Designing a nanobody against a PepSY domain-containing protein from Xanthomonadaceae

Target sequence: MHETTNFDSAAWKSQRGAKPLDNQRGAMVPALANLISEGMPRADVIGVLGEPDSSDAAKGVDVYELGVSDAGIDEEYYEVRYQDGRVASRRWSRR

Starting nanobody, numbered sequentially along the chain: EVQLVESGGGVVQPGGSLRLSCVASRITIRTGIMAWYRQTPGNQRDWLATILDNGDTNYADSVKGRFTVSRDNAKNTVYLQMNSLRPEDTALYYCRDLRKGYWGQGTLVTVSS

Structure prediction before any mutation:
Amino acid sequence: MHETTNFDSAAWKSQRGAKPLDNQRGAMVPALANLISEGMPRADVIGVLGEPDSSDAAKGVDVYELGVSDAGIDEEYYEVRYQDGRVASRRWSRR
Amino acid sequence: EVQLVESGGGVVQPGGSLRLSCVASRITIRTGIMAWYRQTPGNQRDWLATILDNGDTNYADSVKGRFTVSRDNAKNTVYLQMNSLRPEDTALYYCRDLRKGYWGQGTLVTVSS
């Protein structure tokens, strides 16, 4: 799926704390490449995505849980890394 | 459907000023998170400025102190005031609604003698 997958900030924020099988954020992740840009302050990202599910302040990483992959095995995450308070990179990962 | 229309671009001399407008339809910007980007040849879209729903603004270091983003809720319009323009500011400028991922069409700014 490409940029035609809609992102909706309210829908994304409502998924915070959702059980992995119920979390619907994964479908919106392709749209985030066009929304969360390098250089953006953390406050702007939090305005769009809301509070992260977890953070590692020492590494400067916020983590948003996406739920379980299409295979039903791996949990997926959207990670935003900050340097000097601004987005340095973004990563869609599995565990 | 939802549209964002940028205008106000043009040719200006170094040191000059321009004000860009972004008129939104089918969405309200009052509660939105609106941002400006620019793109130079080579397909880089660089973030420049954001105005948050609470009115707070943030700027990229390259434009801080020269550019100001603002919002007129009655006109459903976001502005980018650009002062002290330099040739390096020549680009296609885009407005974006960060809540929904919509892009505007872009307006060209050329800064040259």

All structures and binding effects described here are predicted by computation, and none has been measured.

Trial 1. What does R99D, in CDR3, do to the starting design?

Result: Predicted affinity increases greatly. The binder's Arg99 forms a backbone-to-backbone hydrogen bond with the target's Ser9, and Asp99 keeps it. Such a bond needs no particular side chain, so the contacts do not explain the gain. This variant becomes the template, the running best on which further edits are made.

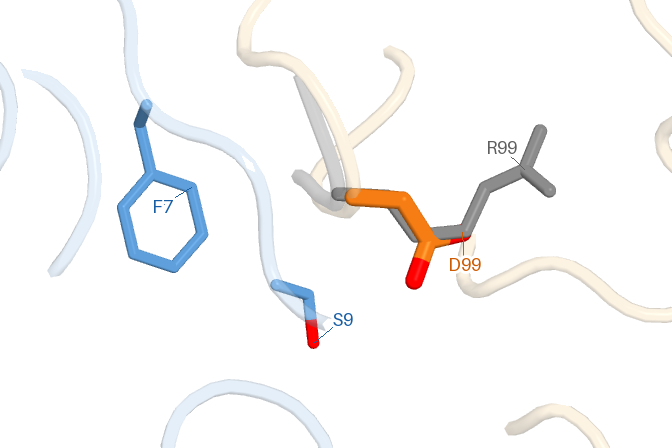
R99D near target Phe7 and Ser9, with the old side chain in gray, the new one in orange and target residues in blue. Dashes in these pictures mark polar contacts in a single prediction; the discussion ignores those that don't recur across predictions.

Trial 2. How does the template respond to T50I/L98F/D99E/G101Y?

Result: There is a large decrease in predicted affinity, and no reliable binding pose emerges. In the template, Thr50 hydrogen-bonds to the target's Asp44, which isoleucine's side chain cannot do. The other edits enlarge CDR3 residues, including Leu98, which rests against target Leu35 and Val48. A lost bond or crowding could be responsible, and the template is unchanged.

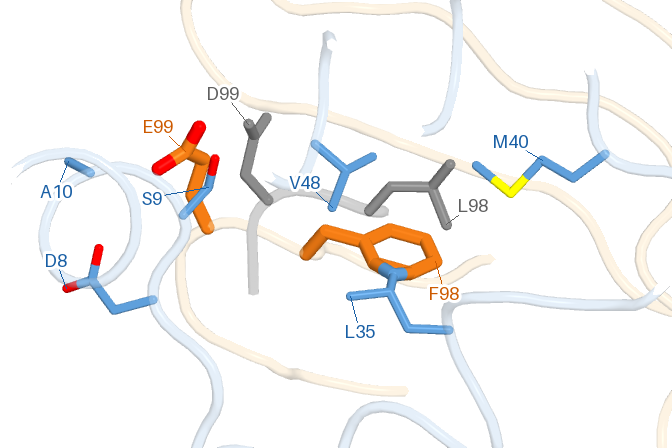
L98F and D99E with target Asp8, Ser9, Leu35 and Val48.

Trial 3. What follows from I33L/Y59E, in CDR1 and CDR2?

Result: Predicted affinity decreases sharply. Like Ile33, the binder's Leu33 lies against target Gly47 and Val48. Tyr59 makes a backbone hydrogen bond to target Arg86, whereas Glu59 only grazes that residue despite its complementary charge. The lost bond may matter, but the two edits cannot be separated here. Both are dropped.

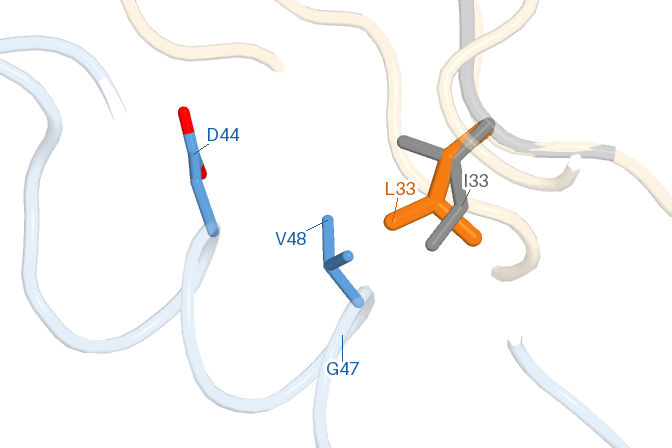
I33L beside target Asp44, Gly47 and Val48.

Trial 4. How does N58D/R96S, in CDR2 and CDR3, compare with the template?

Result: Predicted affinity increases. The binder's Asp58 still sits against target Pro41 and Asp44, but trades Asn58's hydrogen bond to Asp44 for a close approach of like charges. Ser96 gives up Arg96's hydrogen bond to the backbone of target Asn34 and most of its contact with Leu35.

Both look like losses, but the binder's framework also adjusts. Tyr37 loses a hydrogen bond to target Ser37 and now packs against Leu35, while Trp103 settles onto target Asn34 and Leu35. Removing the long arginine may let these aromatic rings close in, though neither edit is tested alone. Both enter the template.

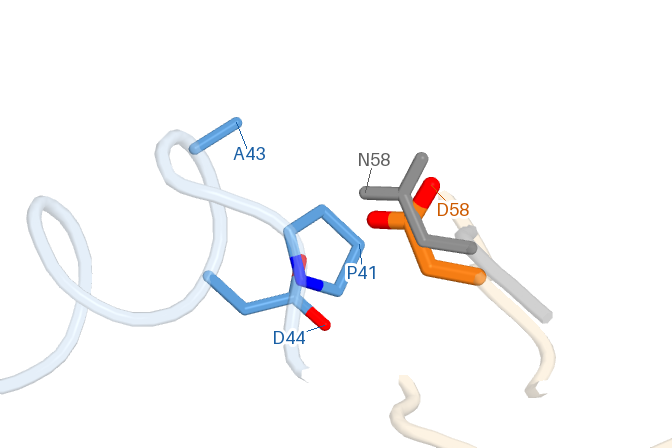
N58D with target Pro41, Ala43 and Asp44.

Trial 5. What is the effect of L98V/D99F, at neighboring CDR3 positions?

Result: A steep decrease in predicted affinity follows, with no dependable pose. Valine is shorter than the binder's Leu98 and may not reach target Leu35 and Val48 as well. Phenylalanine puts a bulky ring where the binder's backbone pairs with target Ser9. Either could be the cause, and neither is kept.

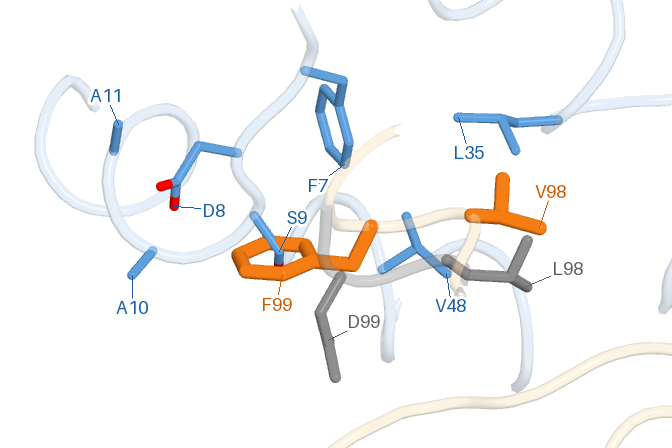
L98V and D99F superimposed on the template's pose, near target Ser9, Leu35 and Val48.

Trial 6. What does I33L do on its own?

Result: Predicted affinity decreases greatly. The binder's Ile33 packs against Gly47 and Val48 on a target helix, but in this template Leu33 only brushes Asp44 and Val48. Binder Leu52 also loses its contact with target Asp44. The two isomers branch at different carbons, so shape, more than hydrophobicity, seems to matter. This edit may also have contributed in trial 3. Ile33 stays.

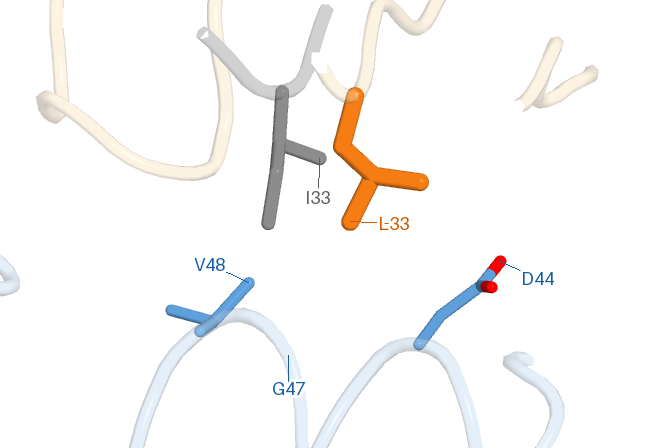
I33L alongside target Asp44, Gly47 and Val48.

Trial 7. How does the design fare with Y59F/G101S?

Result: The pair brings a large decrease in predicted affinity and leaves the pose uncertain. The binder's Tyr59 bonds to target Arg86 through its backbone, which phenylalanine could also do, and Gly101 lies only lightly against target Asn6, Phe7 and Leu35. These contacts offer no clear explanation, although CDR3 may need glycine's small size or flexibility. The template stands.

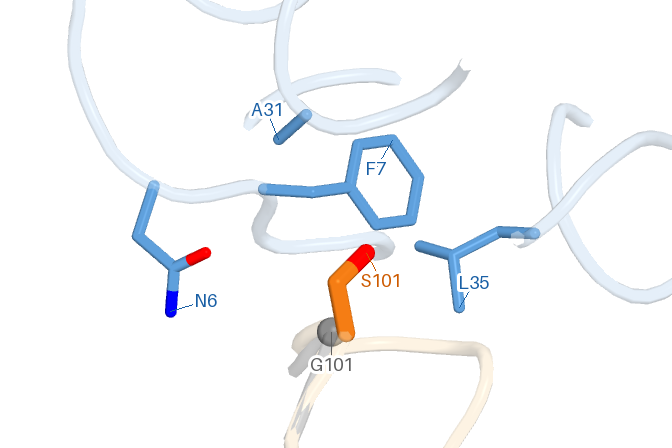
G101S superimposed on the template's pose, near target Asn6, Phe7 and Leu35.

Trial 8. What happens when CDR3 receives S96A/L98I/K100R/Y102N?

Result: Predicted affinity decreases markedly, and the binder has no well-defined placement. Its Ser96 and Tyr102 have only marginal contacts in the template. Lys100 forms a salt bridge with target Asp8, which arginine could in principle preserve. Isoleucine changes the shape that position 98 presents to target Leu35 and Val48, making it a plausible but unproven cause. None of the edits is retained.

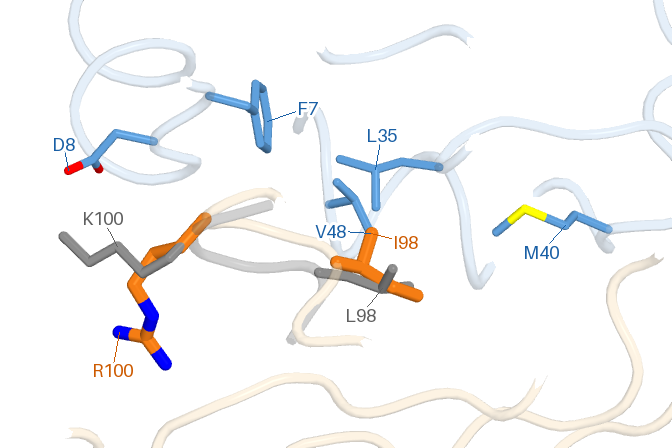
L98I and K100R superimposed on the template's pose, near target Asp8, Leu35 and Val48.

Trial 9. What does L98F do alone?

Result: It causes a large decrease in predicted affinity, with no trustworthy pose. Here a single edit is responsible. The binder's Leu98 fits against target Leu35 and Val48, and a broad, rigid ring probably cannot occupy the same space. The same edit may have hurt in trial 2, and it is discarded.

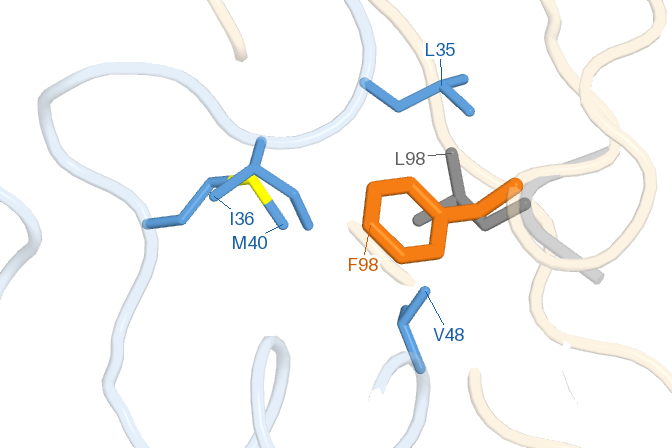
L98F superimposed on the template's pose, among target Leu35, Ile36, Met40 and Val48.

Trial 10. What comes of T50R/L98W?

Result: Predicted affinity decreases greatly, and the binder adopts a different pose. Thr50's bond to target Asp44 is gone. Arg50 instead forms a salt bridge with target Glu76, packs against Trp92 and bonds to its backbone, and lies near the like-charged Arg94. The binder's Trp98 leaves target Leu35 and Val48 for Val29, Ala33, Tyr78 and the stretch from Arg90 to Trp92. The larger side chains probably do not fit the original site, and their new contacts do not compensate. The template is unchanged.

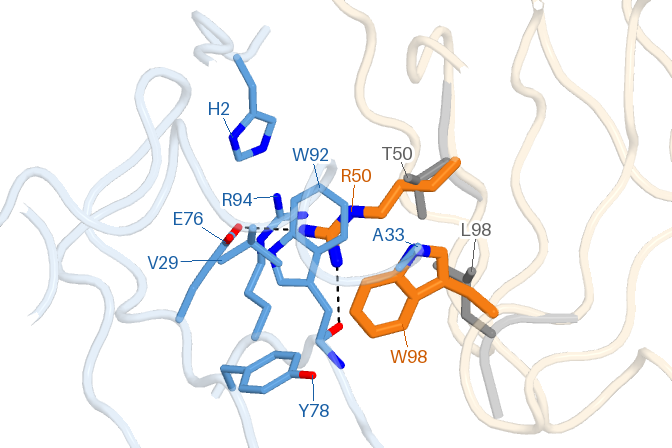
T50R and L98W, with the template superimposed on the variant, near target Ala33, Glu76, Tyr78 and Trp92.

Trial 11. What is the outcome of L52Y/D58S/L98M/D99G, across CDR2 and CDR3?

Result: Predicted affinity increases. The binder's Tyr52 keeps Leu52's packing against target Asp44 and adds a hydrogen bond to it. Ser58 no longer packs against target Pro41, but replaces Asp58's charge conflict with another hydrogen bond to Asp44. Hydroxyl groups are natural partners for that carboxylate.

The binder's flexible, unbranched Met98 keeps contact with target Leu35 and Val48 and also reaches Met40, while Gly99 preserves the backbone bond to Ser9. In the framework, Gln44 gains a hydrogen bond to target Arg90, and Arg45 gains backbone hydrogen bonds to target Asn34 and Ser37. No single edit can be credited, and all four join the template.

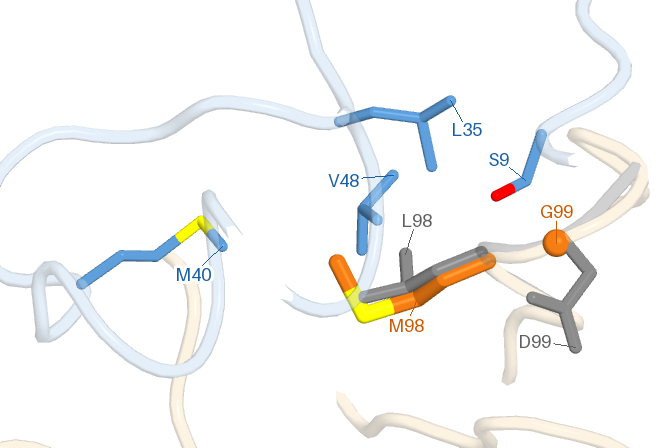
L98M and D99G with target Ser9, Leu35, Met40 and Val48.

Trial 12. What does K100H, in CDR3, change?

Result: Predicted affinity is essentially unchanged. The binder's Lys100 has a salt bridge to target Asp8 and a backbone hydrogen bond to Asn6, whereas His100 only skims Phe7 and Asp8. The lysine's contacts therefore seem dispensable, perhaps because water competes for them. The template keeps Lys100.

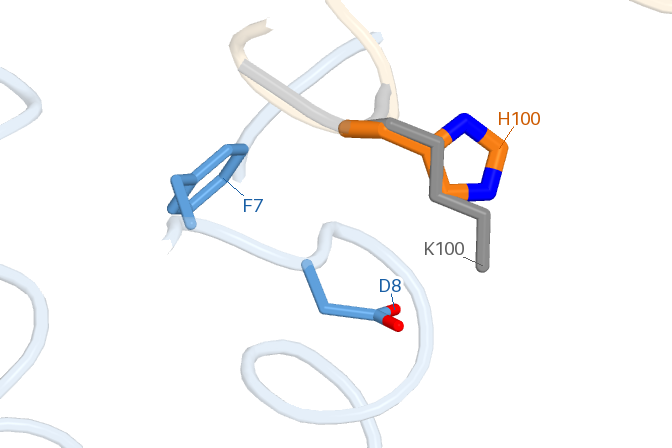
K100H next to target Phe7 and Asp8.

Trial 13. How does G99T/G101D affect the design?

Result: Predicted affinity decreases. The binder's Thr99 keeps the backbone bond to target Ser9 and adds packing there. Asp101 presses against target Phe7 and Leu35, which Gly101 hardly touches, and Lys100 gains packing against Asp8. However, binder Arg45 loses its backbone bonds to target Asn34 and Ser37. That loss, or placing a charge against hydrophobic residues, may outweigh the added contact. Both glycines stay.

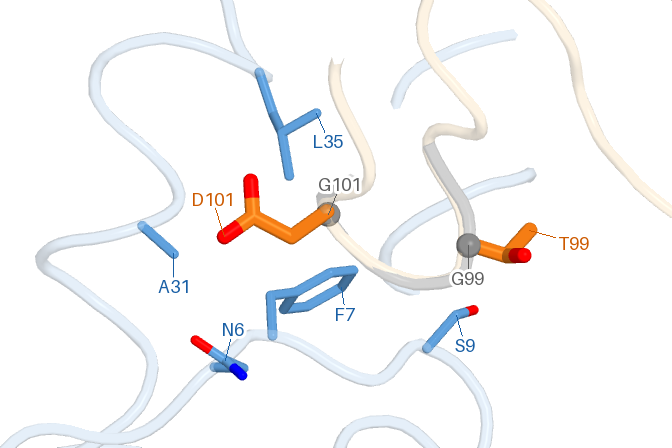
G99T and G101D near target Phe7, Ser9 and Leu35.

Trial 14. What does the template make of I33A/Y52E/G55D/M98L?

Result: The decrease in predicted affinity is large, and no convincing pose is found. Glu52 replaces the binder's hydrogen-bonding tyrosine with a charge that could repel target Asp44. Ala33 shrinks a residue that by now only grazes target Gly47, and Asp55 adds charge at a position with no steady contact. Leu98 served in earlier templates, though without packing against target Met40. Glu52 is a reasonable suspect, but it is not isolated, and the whole set is dropped.

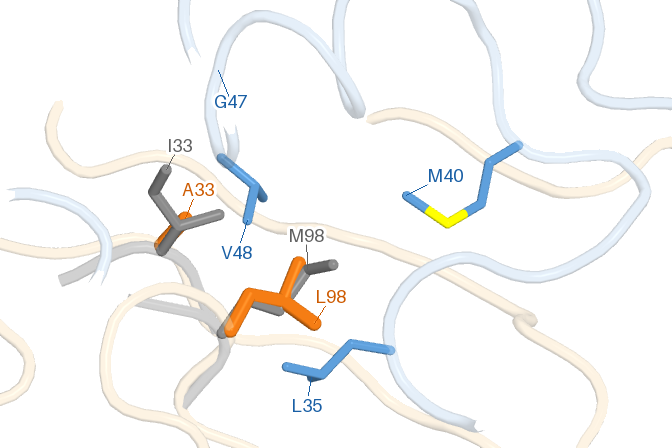
I33A and M98L superimposed on the template's pose, near target Leu35, Met40, Gly47 and Val48.

Trial 15. What is the effect of K100D?

Result: Predicted affinity decreases steeply, and the pose becomes unreliable. The edit puts a negative charge where the binder's Lys100 pairs with target Asp8. Since histidine gives up that salt bridge at little cost, repulsion is a likelier explanation than the missing bridge. Lys100 remains.

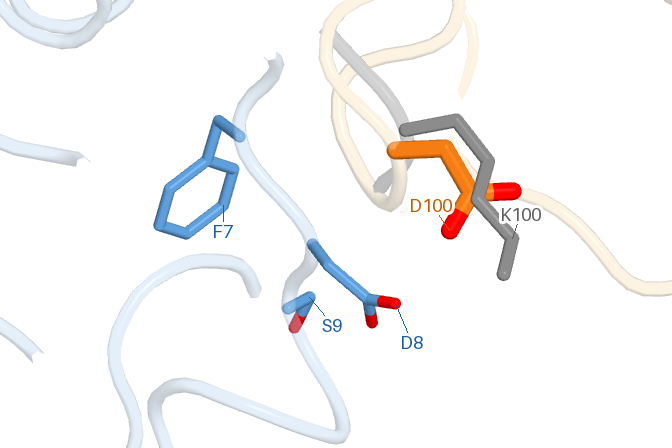
K100D near target Phe7, Asp8 and Ser9.

Trial 16. What happens with S58N, in CDR2?

Result: Predicted affinity holds about level. Like Ser58, the binder's Asn58 hydrogen-bonds to target Asp44, and it also packs against Pro41 and Asp44. Binder Lys64 is no longer close to the like-charged target Arg86. Neither difference brings a clear gain, suggesting that either small neutral hydrogen-bond donor suits this position. The template keeps Ser58.

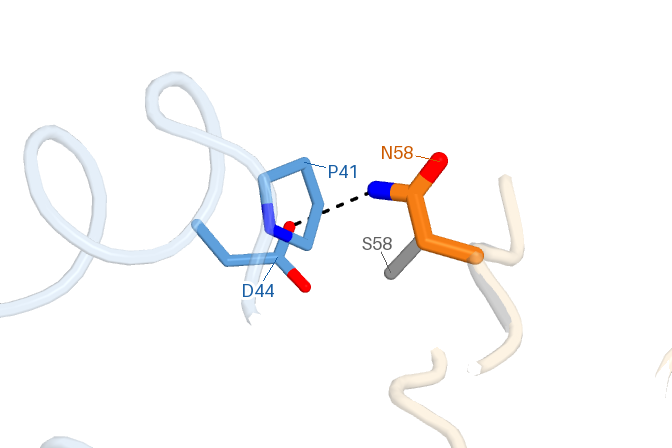
S58N beside target Pro41 and Asp44.

The best design overall is the template from trial 11, which differs from the start by L52Y/N58S/R96S/L98M/R99G. Its predicted affinity is far higher than the starting design's, and its interface is modelled with confidence.

Final sequence: EVQLVESGGGVVQPGGSLRLSCVASRITIRTGIMAWYRQTPGNQRDWLATIYDNGDTSYADSVKGRFTVSRDNAKNTVYLQMNSLRPEDTALYYCSDMGKGYWGQGTLVTVSS

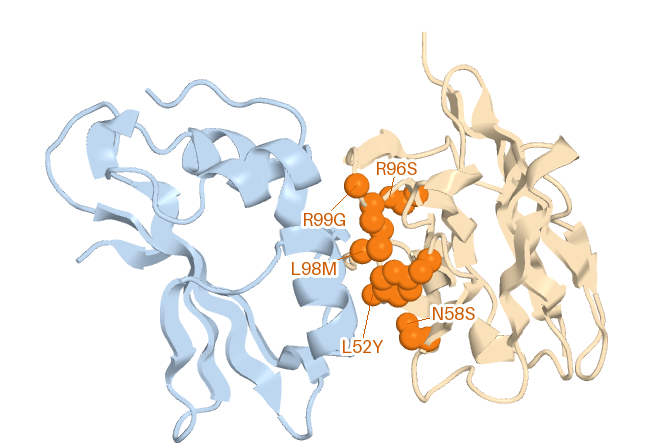
The whole final complex, with the target in pale blue, the binder in pale orange and side chains that differ from the start as orange spheres.

The predictions favor a binder that covers the target's hydrophobic Leu35, Met40 and Val48 with a flexible side chain at position 98, methionine or leucine. Phenylalanine there is harmful on its own, and valine, isoleucine and tryptophan appear only in variants with much lower predicted affinity. Around target Asp44, the favored design places neutral hydrogen-bond donors: Thr50, Tyr52, and serine or asparagine at 58.

The binder's framework carries much of the remaining interface. Tyr37 and Trp103 lie against target Leu35, alongside a small Ser96, and Trp47 covers target Gly39 to Pro41. Binder Gln44 bonds to target Arg90, Arg45 to Asn34 and Ser37, and Asp61 and the backbone of Tyr59 engage Arg86.

In CDR3, position 99 bonds to target Ser9 through its backbone, with aspartate preferred to arginine and glycine present in the best design. Position 100 accepts lysine or histidine, but aspartate should be avoided so close to target Asp8. The predictions also favor keeping Ile33 over leucine and, less certainly, leaving Tyr59 and Gly101 as they are.